Interviewer: A leucine stands out from a helix of our target, a DUF488 domain-containing protein, with alanines nearby and charged residues farther around it.

The target sequence is: MKLFTIGYEAATQGDVIGRLKAAGVETLVDVRAVAASRRAGFSKTLLGQSLNAEGIEYRHLRALGTPKAGREAAKKGYIREMRAIFADHLAEPASQLQLAELRALAADRRVALLCFEADHAGCHRAVLAEQLAAEDGFEVVNL

The starting minibinder, 82 residues long, is: QKKVKKKAKKKAKIFAKEFVKKNPDIDKAKVEKVAEVYLKVALDPKKSKKRRKQAVKILMRLLKSKSPKLIKMVNKIKKQIQ

Backbone model:
Amino acid sequence: MKLFTIGYEAATQGDVIGRLKAAGVETLVDVRAVAASRRAGFSKTLLGQSLNAEGIEYRHLRALGTPKAGREAAKKGYIREMRAIFADHLAEPASQLQLAELRALAADRRVALLCFEADHAGCHRAVLAEQLAAEDGFEVVNL
Amino acid sequence: QKKVKKKAKKKAKIFAKEFVKKNPDIDKAKVEKVAEVYLKVALDPKKSKKRRKQAVKILMRLLKSKSPKLIKMVNKIKKQIQ
Repeated sequence: MKLFTIGYEAATQGDVIGRLKAAGVETLVDVRAVAASRRAGFSKTLLGQSLNAEGIEYRHLRALGTPKAGREAAKKGYIREMRAIFADHLAEPASQLQLAELRALAADRRVALLCFEADHAGCHRAVLAEQLAAEDGFEVVNL
Repeated sequence: QKKVKKKAKKKAKIFAKEFVKKNPDIDKAKVEKVAEVYLKVALDPKKSKKRRKQAVKILMRLLKSKSPKLIKMVNKIKKQIQ
């Protein structure tokens, strides 16, 4: 049972969609706290429309995004601090609900987690992927 | 199958009602939908014991607000998985 991750930092929308199709991803789960983007095609509405046109479902699970303080820590390269902030955020009821929703999706279909960073190790999506691998037995594939 | 779906829907409504009492900013309909998914697994004797126990674990994590009514309900389900 595979769980995919993908970042768009160095990619066009077409590149991202192409990778998702090649991996057979059925649902892209956007885990950005802020889904408005100055990168062409990566705002929530435009990305969702393009994915739906290719038969890929789009879901935005905003409560699985890193709070502002964690995003600021990541920009400075303080990855350990970002992970600690995100872990505290995940304990919140809204985040736990969306984490439960993500588990249900990933158990039923091929899911990819989307955030900005090209390198998954610098992104909170790695924390989500590690937790699902350890607890649910997913094999993580970073696209 | 049909019995499990009906029981899961009933218990999901109870779960959502109690959950939002402690978390009023969270959409009750969303809680109900998510809870129903895990209750369908937890209550289904055709699912493996491992999958049913995992579903109970997830339901218990959602109970951080410590609703005594929901804790009692989920613990009763947990005992039935033996």

How do they meet?

Designer: That leucine is the target's Leu97, covered by the binder's Lys30, Val31 and Val34 on helix 2 and Leu62 on helix 3. A binder loop rests on the target's Pro93 and Ala94, while helix 3 reaches its Glu135 and Asp136. Every residue I mention numbered 90 or higher belongs to the target. All structures and effects here are computed, with no experimental confirmation.

Interviewer: Taking the starting design as the reference, predict what Arg61→Gln with Leu62→Phe does to target engagement.

Designer: Probably weaker engagement. In the reference, Arg61 forms a salt bridge with Glu135, despite lying near the positive Arg103, and Leu62 sits against Gln96, Leu97 and Ala100. Lost charge or added bulk could be responsible, but the variant has no reliable placement on the target.

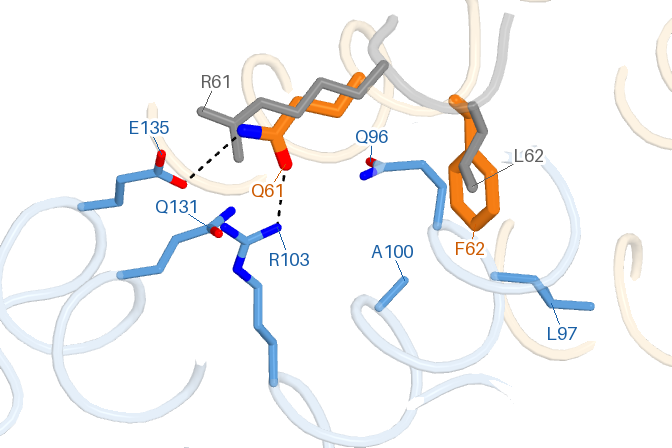
Arg61→Gln and Leu62→Phe, with old side chains gray, new ones orange, and target residues including Leu97, Arg103 and Glu135 blue. Each close-up shows one of several predicted models, with close polar atoms joined by dashes; the discussion ignores those that don't recur across predictions.

Interviewer: Does Phe19→Glu with Arg61→Tyr reduce the binder's affinity?

Designer: Yes, predicted affinity falls. Phe19, on helix 1, only grazes Pro93, so a charge there might instead disturb the binder's fold. Tyrosine cannot replace the salt bridge to Glu135. The new contacts are uncertain.

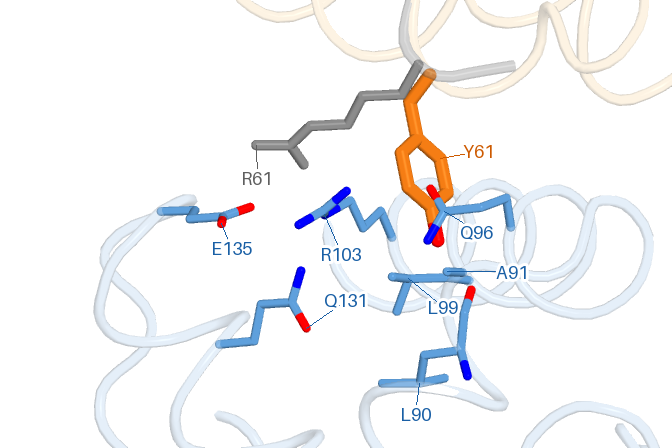
Arg61→Tyr overlaid on the reference pose, near target Gln96, Arg103 and Glu135.

Interviewer: Is Val34→Tyr with Tyr38→Leu likely to gain or lose affinity?

Designer: Likely to lose it. Val34 fits against Leu97, Ala100 and Glu101, where tyrosine may be too large. Farther along helix 2, Tyr38 hydrogen-bonds to the backbone of Ala100 and Ala104, which a leucine side chain cannot do. The variant's own geometry is unresolved.

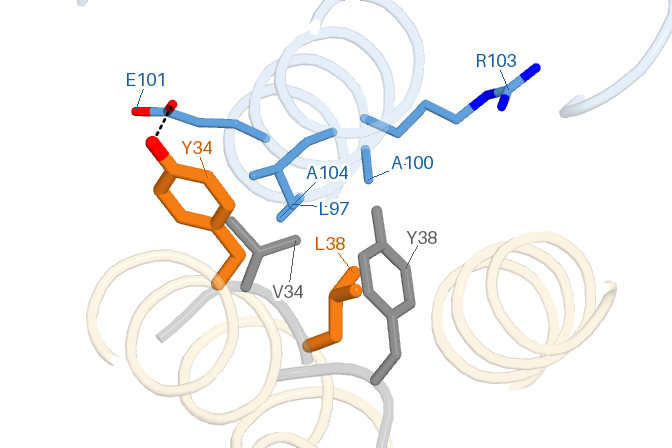
Val34→Tyr and Tyr38→Leu beside target Leu97, Ala100 and Ala104.

Interviewer: What do you predict for Tyr38→Arg with Gln54→Met?

Designer: Probably weaker engagement. A flexible, charged chain replaces the ring lying over the alanines, and helix 3 gives up the amide that hydrogen-bonds to Asp136. Without a dependable pose, either is only a plausible cause.

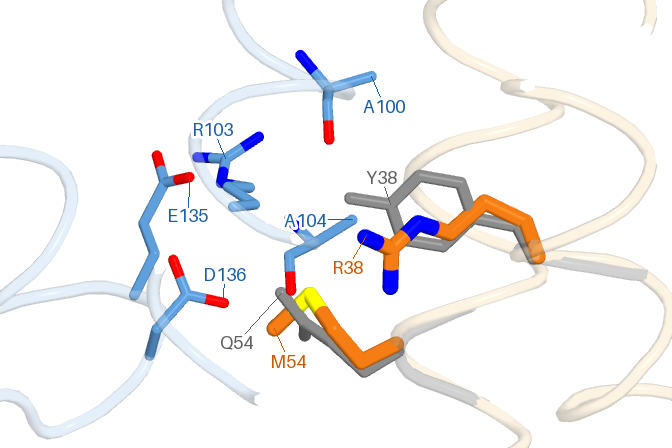
Tyr38→Arg and Gln54→Met overlaid on the reference pose, near target Ala100, Ala104 and Asp136.

Interviewer: Does Ile26→Leu with Val31→Trp reduce affinity?

Designer: Yes, it is predicted to. The loop's Ile26 rests on Pro93 and Ala94, and Val31 on Leu97. Both replacements remain hydrophobic, so I suspect shape, although their contacts cannot be read reliably.

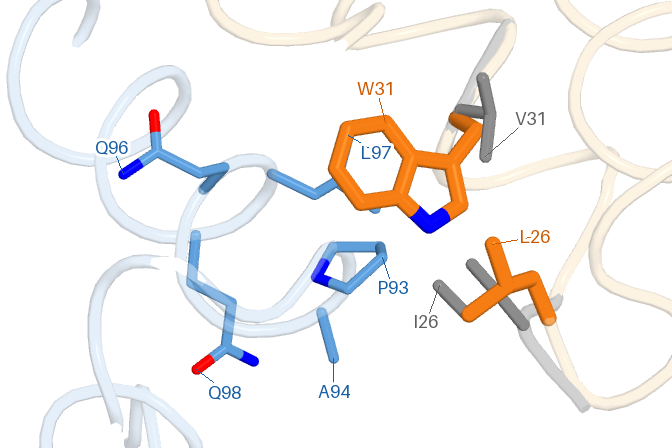
Ile26→Leu and Val31→Trp overlaid on the reference pose, near target Pro93, Ala94 and Leu97.

Interviewer: Assess Lys30→Tyr with Arg61→Trp.

Designer: Likely to lose affinity. Lys30 pairs with Glu101 and Arg61 with Glu135, and neutral rings can keep neither salt bridge. That may explain the loss, but where the rings settle is unclear.

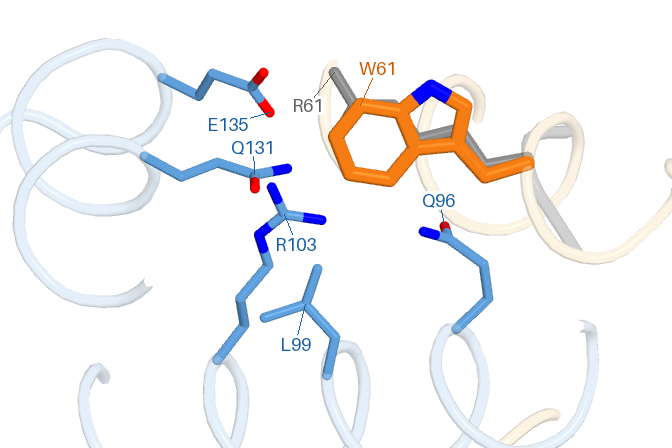
Arg61→Trp beside target Gln96, Arg103 and Glu135.

Interviewer: Predict the consequence of Ile26→Trp with Lys30→Val.

Designer: Probably weaker engagement, with no trustworthy arrangement. Tryptophan may crowd the loop's contact with Pro93 and Ala94, while valine lacks the reach and charge to pair with Glu101.

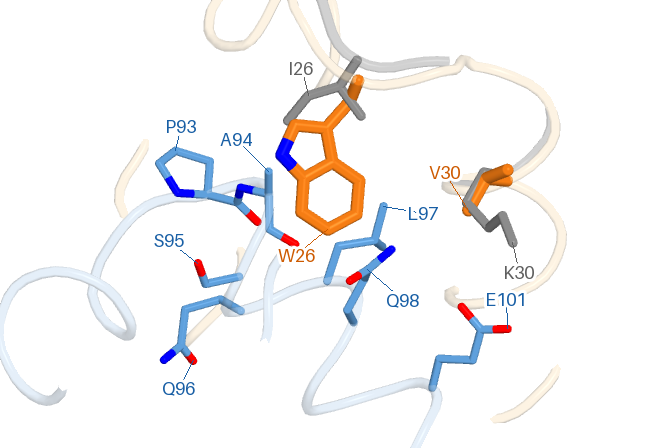
Ile26→Trp and Lys30→Val overlaid on the reference pose, near target Pro93, Leu97 and Glu101.

Interviewer: Does Ile26→Trp reduce affinity when paired with Gln54→Asp?

Designer: Yes, modelled affinity drops. The same bulky ring enters the loop, and the hydrogen-bond partner of Asp136 becomes a like charge. Repulsion is a reasonable guess, though the placement is again doubtful.

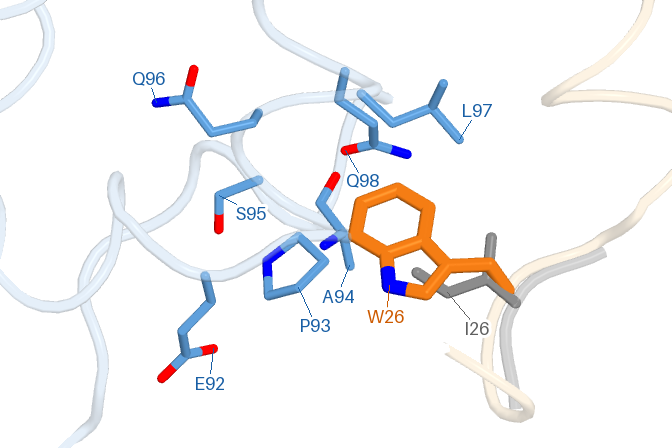
Ile26→Trp overlaid on the reference pose, near target Pro93, Ala94 and Leu97.

Interviewer: Would Val31→Asn with Tyr38→Trp gain or lose?

Designer: Likely to lose a great deal of affinity. Asparagine puts a polar amide where valine meets Leu97, and tryptophan changes the ring over Ala100 and Ala104. No clear pose emerges, and this pair cannot separate the two effects.

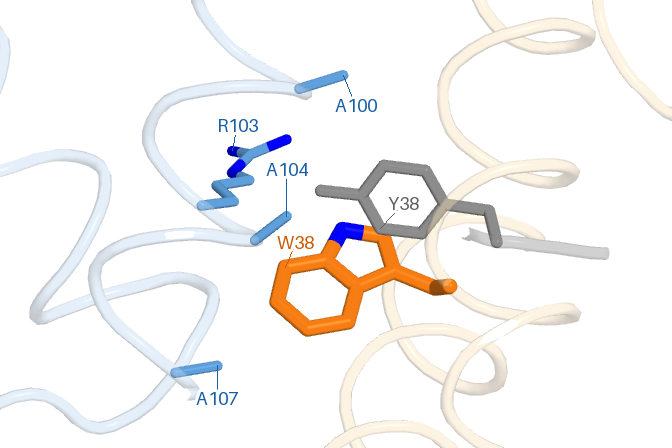
Tyr38→Trp beside target Ala100, Arg103 and Ala104.

Interviewer: What should Val31→Asp with Gln54→Arg do to engagement?

Designer: Probably weaken it greatly. Arginine could in principle pair with Asp136, but burying aspartate against Leu97 would be costly. The contacts are unresolved, though both designs with a polar residue at 31 fall sharply.

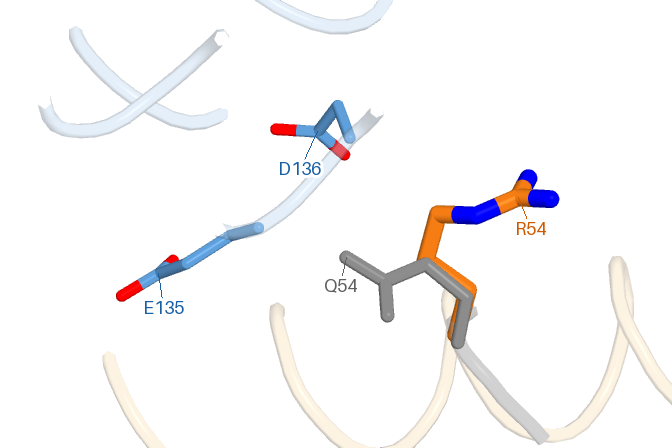
Gln54→Arg overlaid on the reference pose, near target Glu135 and Asp136.

Interviewer: Does Val34→Ile with Lys64→Gly reduce affinity?

Designer: No, it raises predicted affinity, and this design becomes the reference. Ile34 meets Leu97, Ala100 and Glu101 as valine does, and its extra carbon may fill the space better. The loop's Lys64 only brushes Ala91, and glycine makes no lasting contact. Meanwhile, the binder's Ile58 and Leu62 lose touch with Ala100, so contacts alone don't explain the gain or assign it to either mutation.

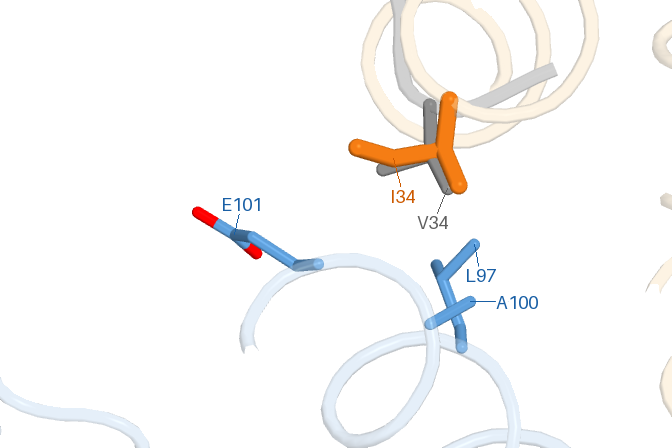
Val34→Ile beside target Leu97, Ala100 and Glu101.

Interviewer: Against that reference, assess Val31→Tyr with Arg61→Thr.

Designer: Likely to lose affinity heavily. Tyrosine may overfill the space beside Leu97, and short, neutral threonine cannot form the bridge to Glu135. I infer both from the reference, since the variant isn't placed convincingly.

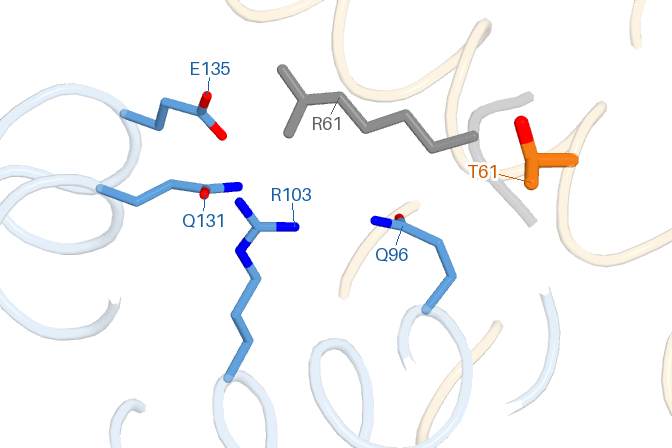
Arg61→Thr beside target Gln96, Arg103 and Glu135.

Interviewer: Predict the effect of Ile26→Thr with Lys30→Glu.

Designer: Probably weaker engagement. The smaller, more polar Thr26 lets go of Pro93 and Ala94. In this reference Lys30 merely skims Leu97, but Glu30 brings a negative charge close to Glu101, which it presumably repels.

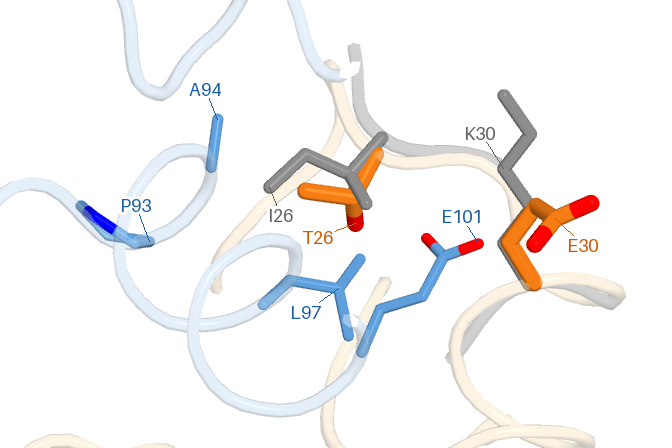
Ile26→Thr and Lys30→Glu beside target Pro93, Ala94, Leu97 and Glu101.

Interviewer: Does Tyr38→Trp with Leu62→Ile reduce affinity?

Designer: No, predicted affinity rises greatly, and both mutations enter the reference. Trp38 keeps the backbone hydrogen bond to Ala100, drops the one to Ala104, and shifts its packing from Ala100 to Arg103 and Ala104. A broad ring may suit that surface, where alanine leaves room. Ile62 retains Gln96 and Leu97 and adds Ala100. Ile58 also regains Ala100, while Val31 eases away from Leu97. Neither mutation is isolated, but the earlier loss with Trp38 now looks more attributable to Asn31.

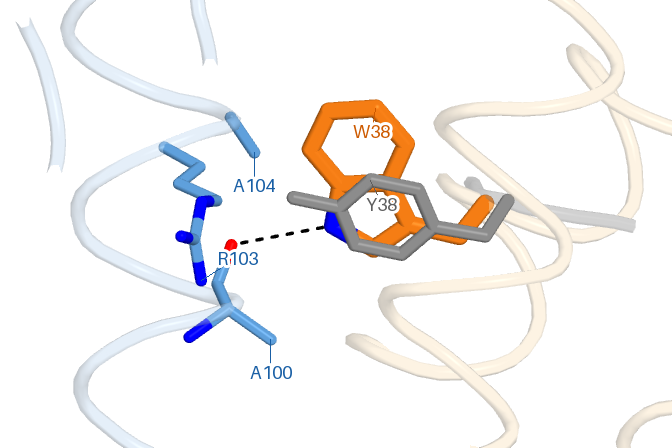
Tyr38→Trp beside target Ala100, Arg103 and Ala104.

Interviewer: Is Val31→Leu with Ile34→Trp likely to gain or lose affinity?

Designer: Likely to lose a lot. Val31 now sits at the fringe of Leu97, while Ile34 lies against Leu97, Ala100 and Glu101. Enlarging both could force helix 2 away, though there is no firm pose to confirm it.

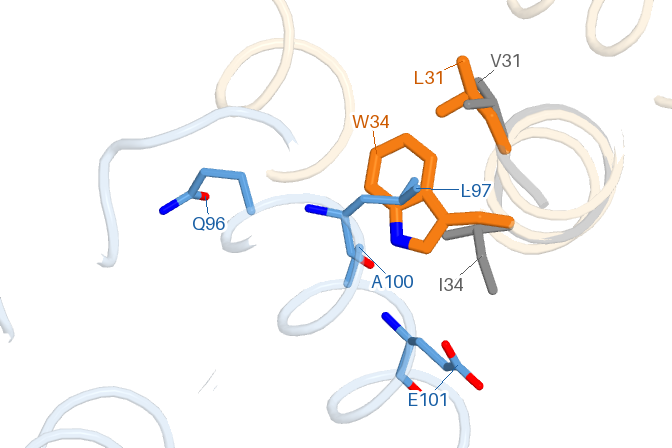
Val31→Leu and Ile34→Trp overlaid on the reference pose, near target Leu97, Ala100 and Glu101.

Interviewer: What do you predict for Ile34→Leu with Arg61→His?

Designer: Probably much weaker engagement. Leucine matches isoleucine in size but branches differently, which may spoil the fit around Leu97. Histidine, shorter than arginine and mostly neutral, is a poor substitute opposite Glu135. The new contacts remain undetermined.

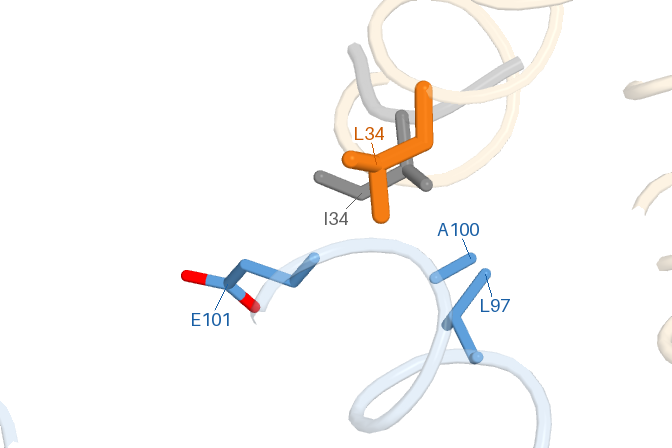
Ile34→Leu beside target Leu97, Ala100 and Glu101.

Interviewer: Does Asn23→Tyr with Gln54→Leu reduce affinity?

Designer: No, it raises computed affinity, making this design the reference. In the loop, Tyr23 keeps the contact with Pro93, and aromatic rings often stack well on proline. Leu54 trades the hydrogen bond to Asp136 for packing against Glu135 and Asp136, presumably along their carbon atoms. Ile62 loses Ala100. Either mutation, or both, could supply the gain.

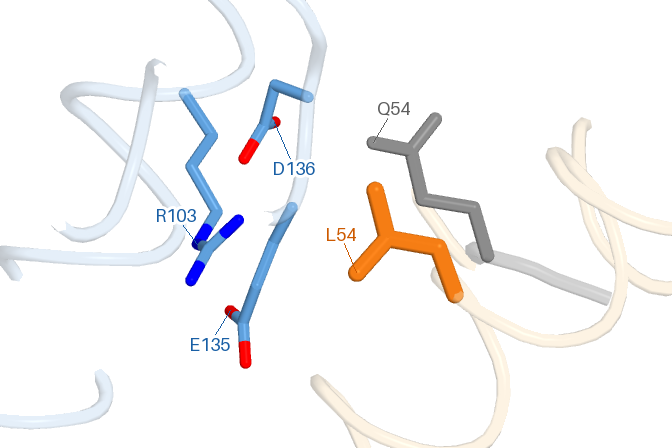
Gln54→Leu beside target Arg103, Glu135 and Asp136.

Interviewer: Assess Lys30→Arg with Lys69→Leu.

Designer: Likely neither gain nor loss; affinity probably holds, and the reference stays. Lys30 pairs with Glu101 here, and arginine preserves that bridge while adding contact with Gln98. Position 69, on helix 4, has no persistent target contact in either form.

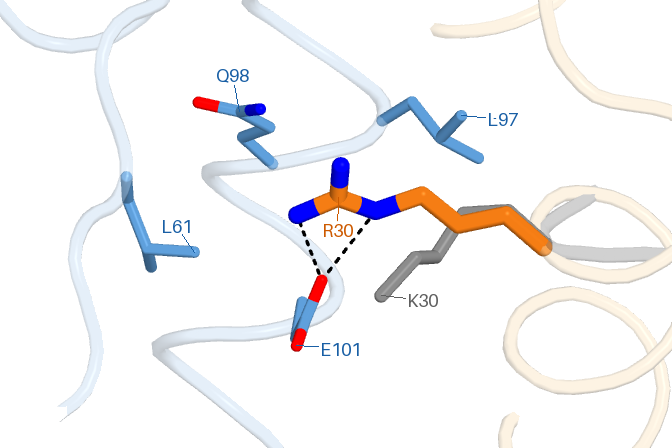
Lys30→Arg beside target Leu97, Gln98 and Glu101.

Interviewer: Predict the consequence of Phe19→Val with Arg61→Asn.

Designer: Probably weaker engagement. Val19 loses the faint touch on Pro93. Asn61 stays against Gln96, adds a hydrogen bond to it and removes the like charge near Arg103, but gives up the bridge to Glu135. The binder's Lys57 picks up Glu135 and Val31 returns to Leu97, apparently without making up the difference.

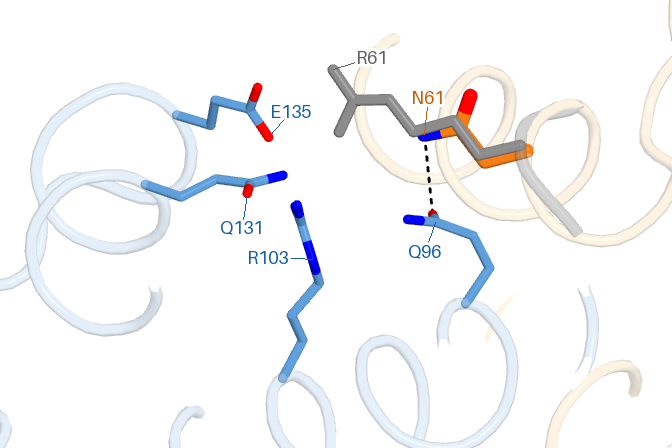
Arg61→Asn beside target Gln96, Arg103 and Glu135.

Interviewer: Which design is best overall?

Designer: The one carrying Asn23→Tyr, Val34→Ile, Tyr38→Trp, Gln54→Leu, Leu62→Ile and Lys64→Gly. It is predicted to bind far better than the start, with a confidently modelled interface.

Its sequence is: QKKVKKKAKKKAKIFAKEFVKKYPDIDKAKVEKIAEVWLKVALDPKKSKKRRKLAVKILMRILGSKSPKLIKMVNKIKKQIQ

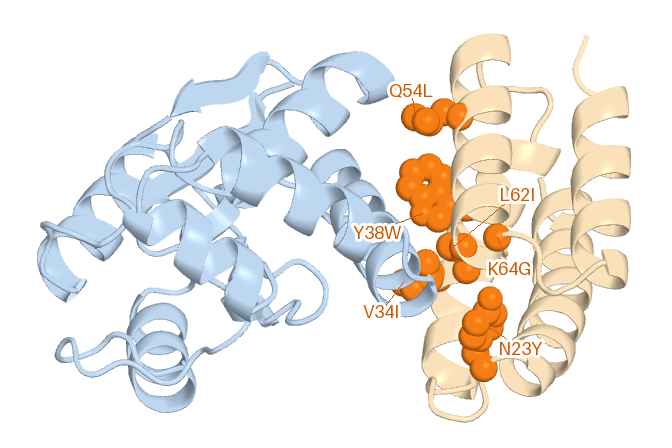
The whole final complex, with the target pale blue, the binder pale orange and side chains that differ from the start as orange spheres.

Interviewer: What does this target want from a binder?

Designer: The predictions favor a closely fitted hydrophobic surface along the target helix from Pro93 to Ala104. On the binder, that means Tyr23 and Ile26 over Pro93, isoleucines at 34, 58 and 62 around Leu97 and Ala100, and at 38 a broad ring that can hydrogen-bond to the backbone, as tryptophan does. Leu54 extends the packing to Glu135 and Asp136. The acidic rim is matched by positive charges: lysine or arginine at 30 for Glu101, Arg61 for Glu135 and Arg51 for Asp136.

Because the mutations come in pairs, each preference is an inference. Still, every design that replaces Ile26, Val31 or Arg61 fares worse. The predictions favor keeping those, and avoiding polar or larger residues at 31, leucine or aromatic rings at 34, a nonaromatic residue at 38, and acidic side chains at 30 or 54, which face the target's own negative charges.